Interviewer: The starting design is an antibody Fv against a helix-hairpin-helix DNA-binding motif class 1 domain-containing protein from Moraxella lincolnii.

Target: MVVIIATINAMLTYTPLMLTSLLKSDCMQYDEQHRPMVNINRADEATLTTLEGIGSSKAQAIILYREMFGGFANVDELAKVKGIGQKTVDNNRDRLSVID

Starting heavy chain (HC) and light chain (LC): VH: EVQLQQSGPELVQPGASVKISCKTSGYSITSWGLHWVKQSHGKSLEWIGGIAAIIDVTSYKQSFKDKATLTVDKSSSTAYMELNSLTSEDSAVYYCATANFDYWGQGTLVTVSA VL: DILLTQSPAILSVSPGERVSFSCRASQSVDDELHWFQQRINGSPRLLIEYATYLASGIPSRFSGSGSGTDFTLTINSVESEDIADYYCQQSRRHPLTFGSGTKLEIK

How does it sit?

Designer: All structures and outcomes here are predictions from a model, not measurements. Numbering runs sequentially along each chain, without an antibody scheme.

The Fv grips a target helix. HC H35 and A99 meet the target's M68, while HC W47, A52, V57 and S59 and LC H94 surround its F69. HC W32 lies against L64, I55 against A61 and Y65, and D56 against K82. On the neighboring target loops, LC D31 forms a salt bridge with R42, and LC R92 hydrogen-bonds to the backbone of G71 and V98.

Interviewer: What comes of LC D to A at position 30, in CDR-L1, with LC L to M at position 96, in CDR-L3?

Designer: It underperforms the start in silico. LC M96 rests against the target's M68 and F69, which leucine only grazes, but A30 loses the aspartate's faint contact with R42. Removing an acid near that arginine may cost more than the methionine adds.

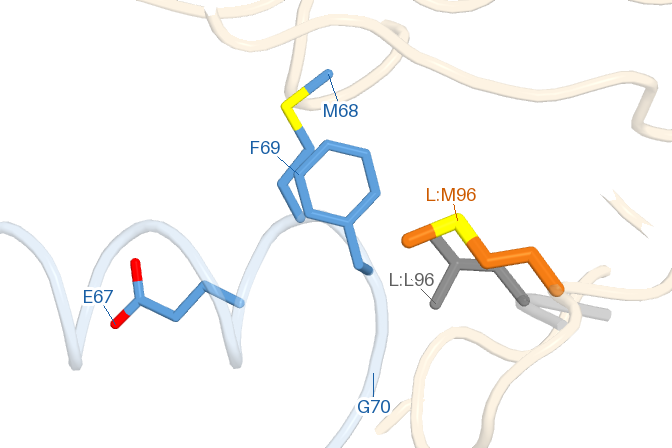
LC L to M at position 96 near target M68 and F69, with the old side chain gray, the new one orange and target residues blue. Each close-up shows one of several predicted models, with close polar atoms joined by dashes; the description keeps to bonds found in a majority of the models.

Interviewer: And LC L to M at position 96 with LC E to F at position 32, in CDR-L1?

Designer: This outperforms the start in silico and becomes the incumbent, carrying both swaps forward. LC E32 has no lasting contact, whereas F32 lies against the target's N41 and R42, plausibly because a flat ring suits their planar groups. LC M96 again meets M68 and F69. Elsewhere, LC R93 gains the target's A73 and HC W32 loosens from L64.

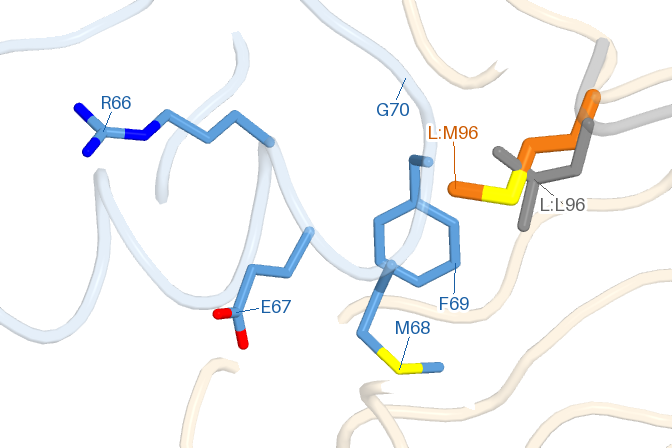
LC L to M at position 96 beside target E67, M68, F69 and G70.

Interviewer: What about HC D to W at position 56 and S to F at position 59, both in CDR-H2, plus LC S to Y at position 91, in CDR-L3?

Designer: It underperforms badly in silico, with no reliable placement. In the incumbent, these residues meet the target's K82, F69 and G71 backbone, respectively. Large rings may crowd those sites, though no single swap can be blamed.

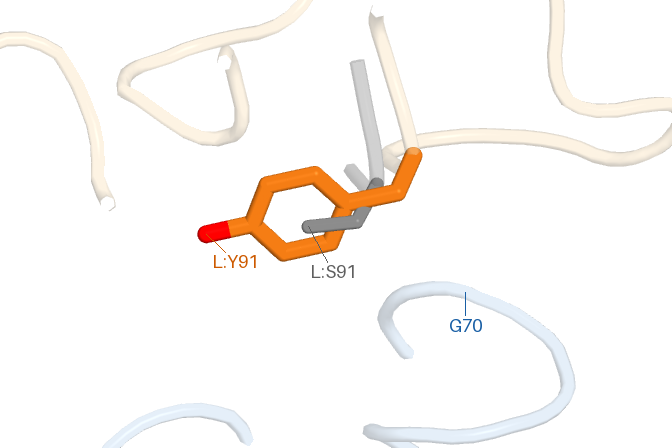
LC S to Y at position 91, shown with target G70.

Interviewer: In CDR-L3, how about LC R to N at position 92 and R to K at position 93?

Designer: The pair underperforms in silico. LC R92's hydrogen bonds to the target backbone at G71, F72 and V98 disappear, as does R93's contact with A73. The replacements merely skim the target's glycine turn, the pose shifts, and LC D30 takes over the R42 salt bridge from D31. Asparagine probably lacks the reach.

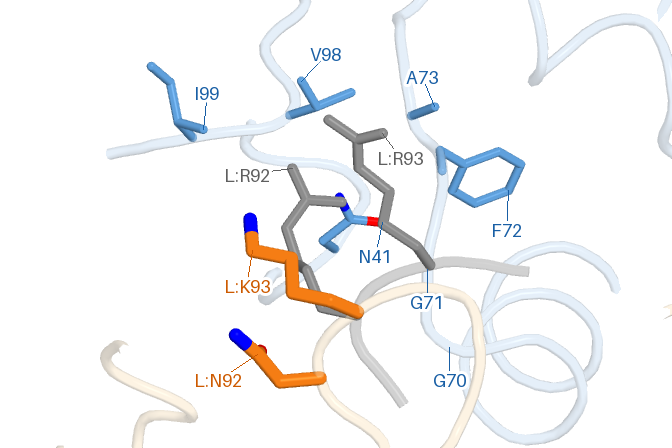
LC R to N at position 92 and R to K at position 93, near target G71, F72, A73 and V98.

Interviewer: Suppose we take HC L to Y at position 34, in CDR-H1, and LC R to Y at position 92.

Designer: In silico, that underperforms the incumbent. Either residue at HC 34 only brushes the target's M68. LC Y92 keeps the main-chain bond to G71, which needs no particular side chain, but loses those to F72 and V98. LC F32 also leaves the target's N41, while LC D30 gains a salt bridge with R42.

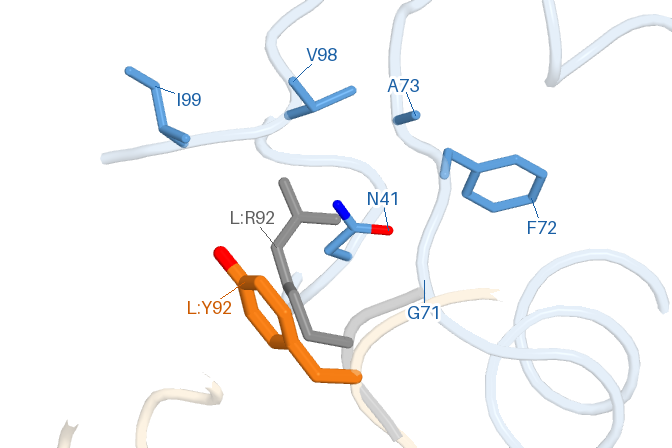
LC R to Y at position 92 near target G71, F72 and V98.

Interviewer: How does HC W to I at position 32, in CDR-H1, fare with HC D to Q at position 56?

Designer: It underperforms in silico. HC 32 stays marginal to the target's L64, and HC Q56 keeps contact with K82 while adding a hydrogen bond. Losing a negative charge near that lysine might matter, but the contacts don't explain the drop.

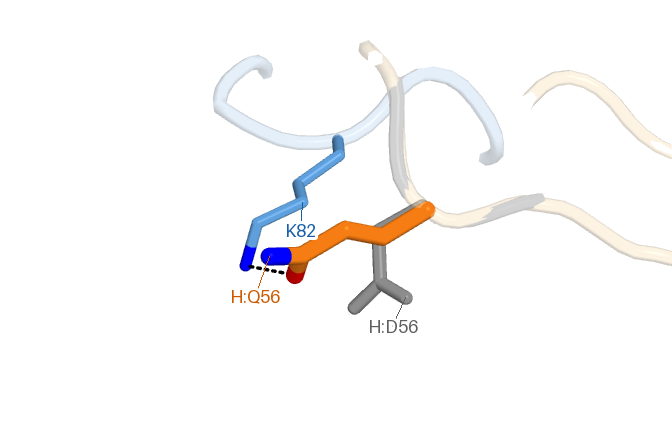
HC D to Q at position 56 beside target K82.

Interviewer: Take HC A to L at position 99, in CDR-H3, and LC S to Q at position 91.

Designer: That design underperforms by a wide margin in silico, and no trustworthy pose emerges. HC A99 sits directly against the target's M68, and LC S91 bonds to the G71 backbone. Longer side chains may not fit both spots.

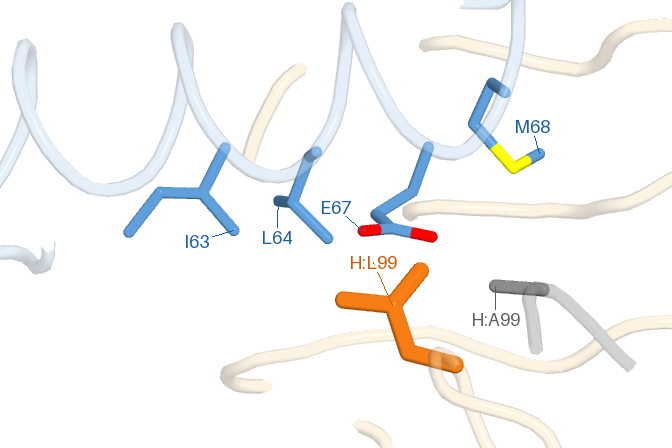
HC A to L at position 99, shown with target L64, E67 and M68.

Interviewer: What of HC G to A at position 50, in CDR-H2, with LC F to K at position 32?

Designer: It heavily underperforms in silico. HC A50 presses closer to the target's F69 than glycine does, but LC K32 trades the ring's contacts with N41 and R42 for glancing ones with N41 and E67. LC D31's salt bridge and S91's backbone bond also go. A positive charge near the target's R42 is plausibly unwelcome.

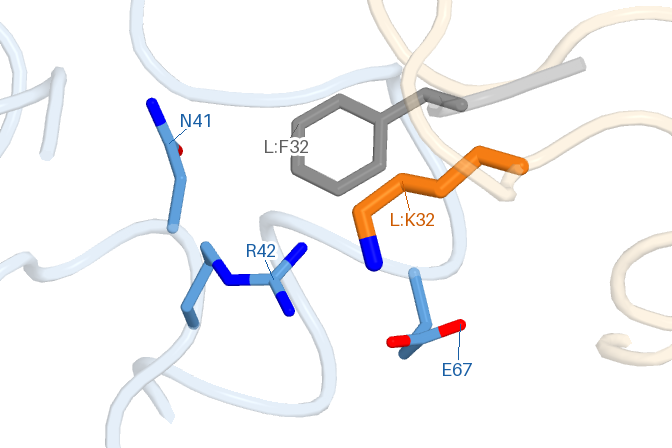
LC F to K at position 32 near target N41, R42 and E67.

Interviewer: And HC H to Y at position 35, in CDR-H1, HC A to F at position 52, in CDR-H2, and LC R to T at position 92?

Designer: The design underperforms severely in silico, and its position is uncertain. HC H35 normally meets the target's M68, and A52 its L64 and F69, so larger rings may collide with the helix. Threonine is also unlikely to match LC R92's reach to the target backbone.

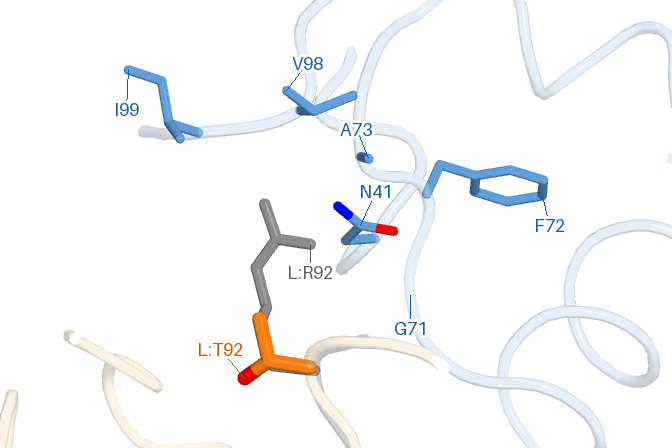
LC R to T at position 92, with the variant laid onto the earlier design's pose, near target G71, F72 and V98.

Interviewer: How about HC L to I at position 34 with LC R to Y at position 92?

Designer: This underperforms in silico. HC 34 still just grazes the target's M68, and LC Y92 again keeps the G71 bond while losing F72 and V98. Seeing this with different swaps at HC 34 suggests that the arginine's loss is the cost.

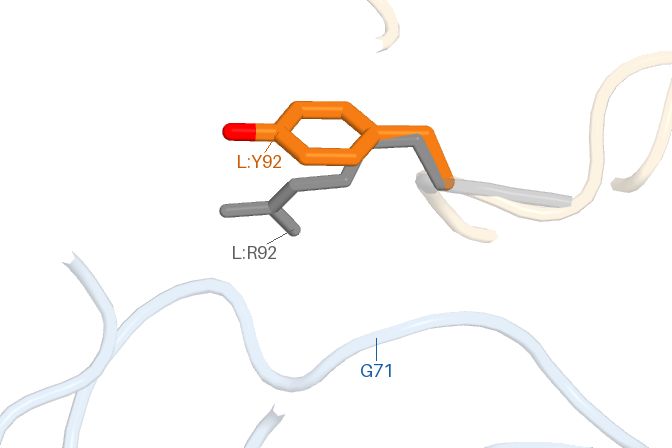
LC R to Y at position 92 near target G71, with the old binder laid onto the new pose.

Interviewer: What happens with HC L to R at position 34 and G to A at position 50?

Designer: In silico, it underperforms sharply. HC R34 remains peripheral to the target's M68. HC A50 firms up glycine's light contacts with M68 and F69, but framework residue HC W47 loses F69. The methyl may displace that contact, or arginine may disturb a position that usually faces the antibody's core.

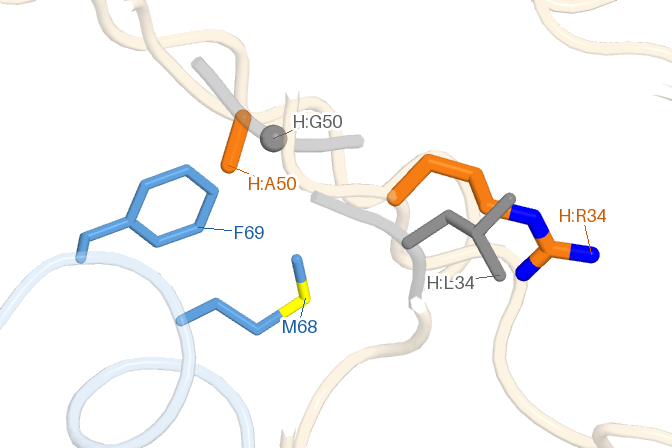
HC G to A at position 50 and L to R at position 34, near target M68 and F69.

Interviewer: Consider HC A to K at position 52 and I to R at position 54, in CDR-H2, plus LC D to L at position 30.

Designer: It greatly underperforms in silico, without a dependable pose. HC A52 touches the target's L64 and F69, and I54 skims L64, so long charged side chains probably suit this greasy patch poorly. The acid at LC 30, near the target's R42, is gone too.

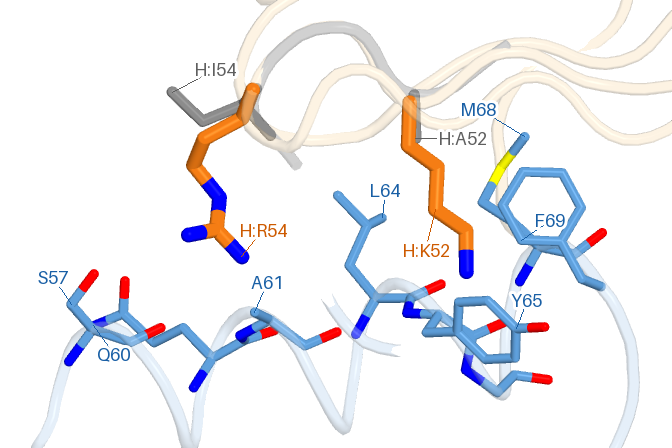
HC A to K at position 52 and I to R at position 54, with the variant laid onto the earlier design's pose, near target L64, Y65 and F69.

Interviewer: What about HC L to K at position 34 and LC S to K at position 91?

Designer: Together they underperform in silico. LC K91 replaces serine's bond to the target's G71 with a salt bridge and hydrogen bond to E67 and contact with G70, so a long side chain can fit here. HC 34 stays marginal to M68. However, HC W47 and A52 lose F69, and LC F32 loses R42, which may outweigh the gains.

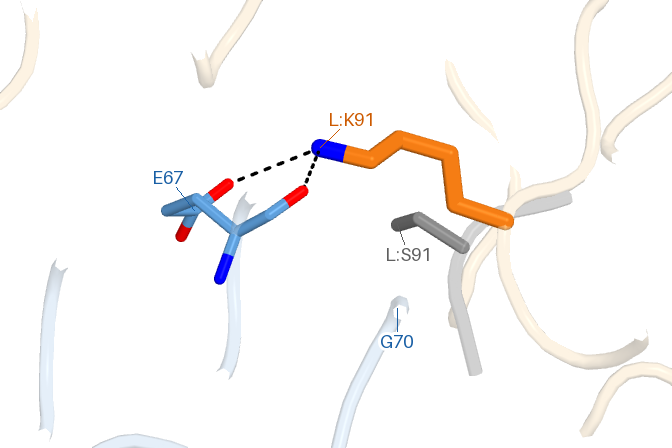
LC S to K at position 91 beside target E67 and G70.

Interviewer: And HC A to P at position 99, with LC D to E at position 31 and F to I at position 32, in CDR-L1?

Designer: That underperforms by a long way in silico. HC P99 adds the target's L64 to M68, and LC E31 preserves the R42 salt bridge. But LC I32 only brushes N41 and R42, LC R93 leaves A73, and LC H94 exchanges its packing against F69 for a hydrogen bond to that residue's backbone. A branched side chain may be a poor substitute for the ring.

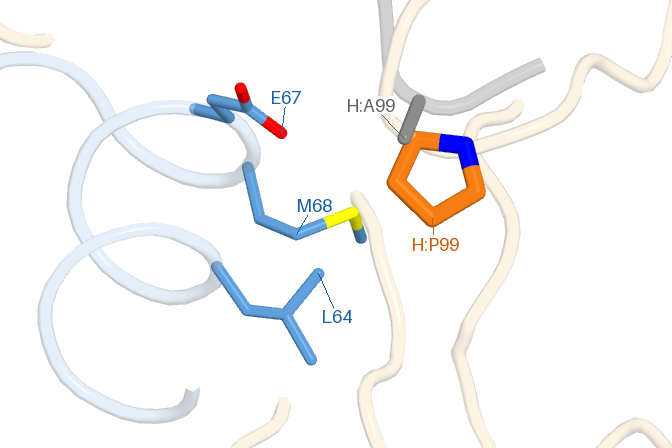
HC A to P at position 99 near target L64, E67 and M68.

Interviewer: How do LC F to Y at position 32 and S to T at position 91 do?

Designer: They underperform drastically in silico, leaving no credible pose. Each adds very little bulk, but the fit of LC F32 against the target's N41 and R42, or S91 against G71, may be exacting. The contacts can't say which.

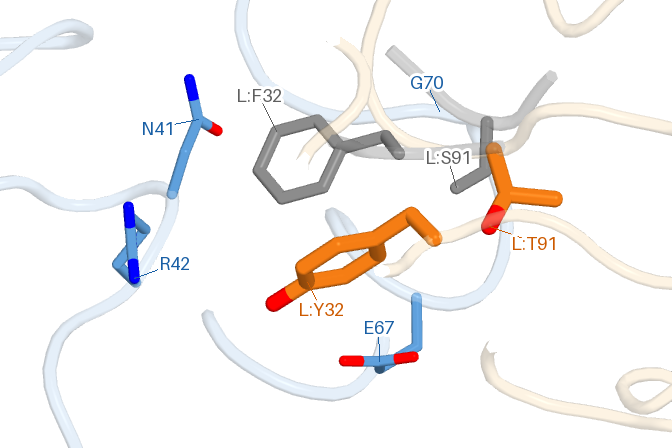
LC S to T at position 91 and F to Y at position 32, shown with target N41, R42, E67 and G70.

Interviewer: What about HC I to F at position 55, in CDR-H2, and LC R to S at position 93?

Designer: In silico, it falls far short, underperforming the incumbent. HC F55 keeps the target's A61 and L64 but exchanges Y65 for K82, which HC D56 loses. LC S93 gives up A73 and only skims G71. Isoleucine may fit the helix better, though the effects aren't separable.

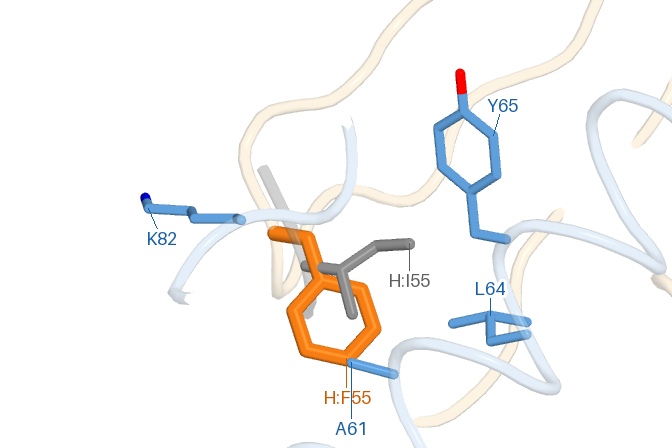
HC I to F at position 55 among target A61, L64, Y65 and K82.

Interviewer: Suppose we take HC W to R at position 32 and LC M to L at position 96.

Designer: This outperforms in silico, and both swaps enter the new incumbent. HC R32 grazes the target's L64 just as tryptophan does, and the restored LC L96 touches M68 and F69 more lightly than methionine. The contacts don't explain the gain, but methionine is evidently dispensable.

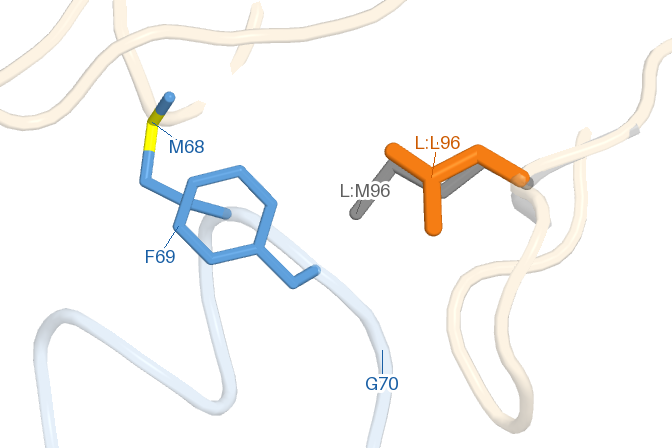
LC M to L at position 96 near target M68, F69 and G70, with the old binder laid onto the new pose.

Interviewer: And HC R to N at position 32, HC N to D at position 100, in CDR-H3, and LC R to Y at position 93?

Designer: It outperforms the incumbent in silico, so all three are kept. HC 32 remains marginal to the target's L64. Unlike asparagine, HC D100 makes steady contact, a backbone hydrogen bond with E67, though their like charges sit close. LC Y93 only brushes G70 and G71, giving up arginine's G71 hydrogen bond, A73 contact and salt bridge with the target's E77. The new bond may help, but the contacts don't readily account for the improvement.

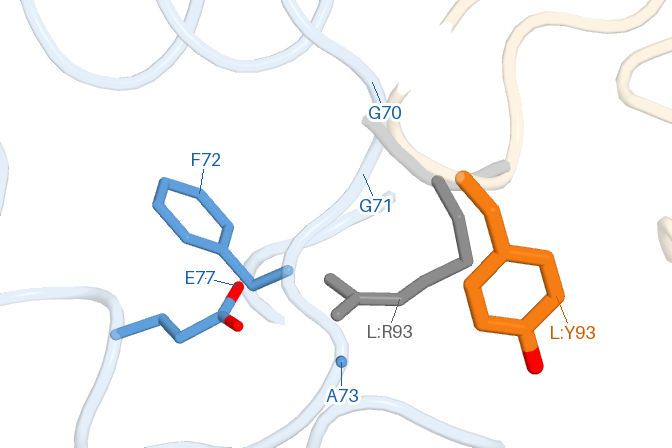
LC R to Y at position 93 near target G70, G71, A73 and E77.

Interviewer: Which design is best overall?

Designer: That last one, which far outperforms the start in silico and has a confidently predicted interface. It differs from the start by HC N32 and D100 and LC F32 and Y93.

Final sequences: VH: EVQLQQSGPELVQPGASVKISCKTSGYSITSNGLHWVKQSHGKSLEWIGGIAAIIDVTSYKQSFKDKATLTVDKSSSTAYMELNSLTSEDSAVYYCATADFDYWGQGTLVTVSA VL: DILLTQSPAILSVSPGERVSFSCRASQSVDDFLHWFQQRINGSPRLLIEYATYLASGIPSRFSGSGSGTDFTLTINSVESEDIADYYCQQSRYHPLTFGSGTKLEIK

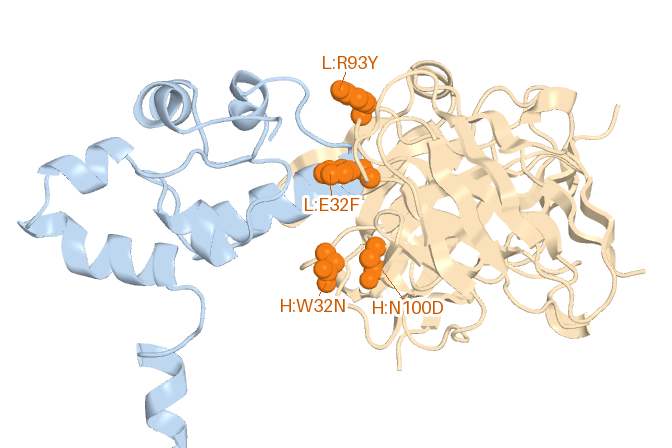
The whole final complex, with the target pale blue, the binder pale orange and side chains that differ from the start as orange spheres.

Interviewer: So what does this target want from a binder?

Designer: The predictions favor a close, largely nonpolar fit around the target's L64, Y65, M68 and F69. That means small residues at HC 50, 52, 59 and 99, branched hydrophobics at HC 55 and 57, and the rings of HC H35, HC W47 and LC H94. Along the loops, they favor LC F32 against the target's N41 and R42, acids at LC 30 and 31 near R42, and HC D56 by K82. LC S91 and R92 hold the target backbone at G71, with the arginine also reaching F72 and V98. HC 32 and LC 93 appear more flexible.

They disfavor added bulk or charge against the hydrophobic helix face, and replacing HC L34 or LC F32, S91 or R92, although these swaps always come with others. Above all, they favor preserving the fit around F69 and R42 over adding a contact that disturbs it.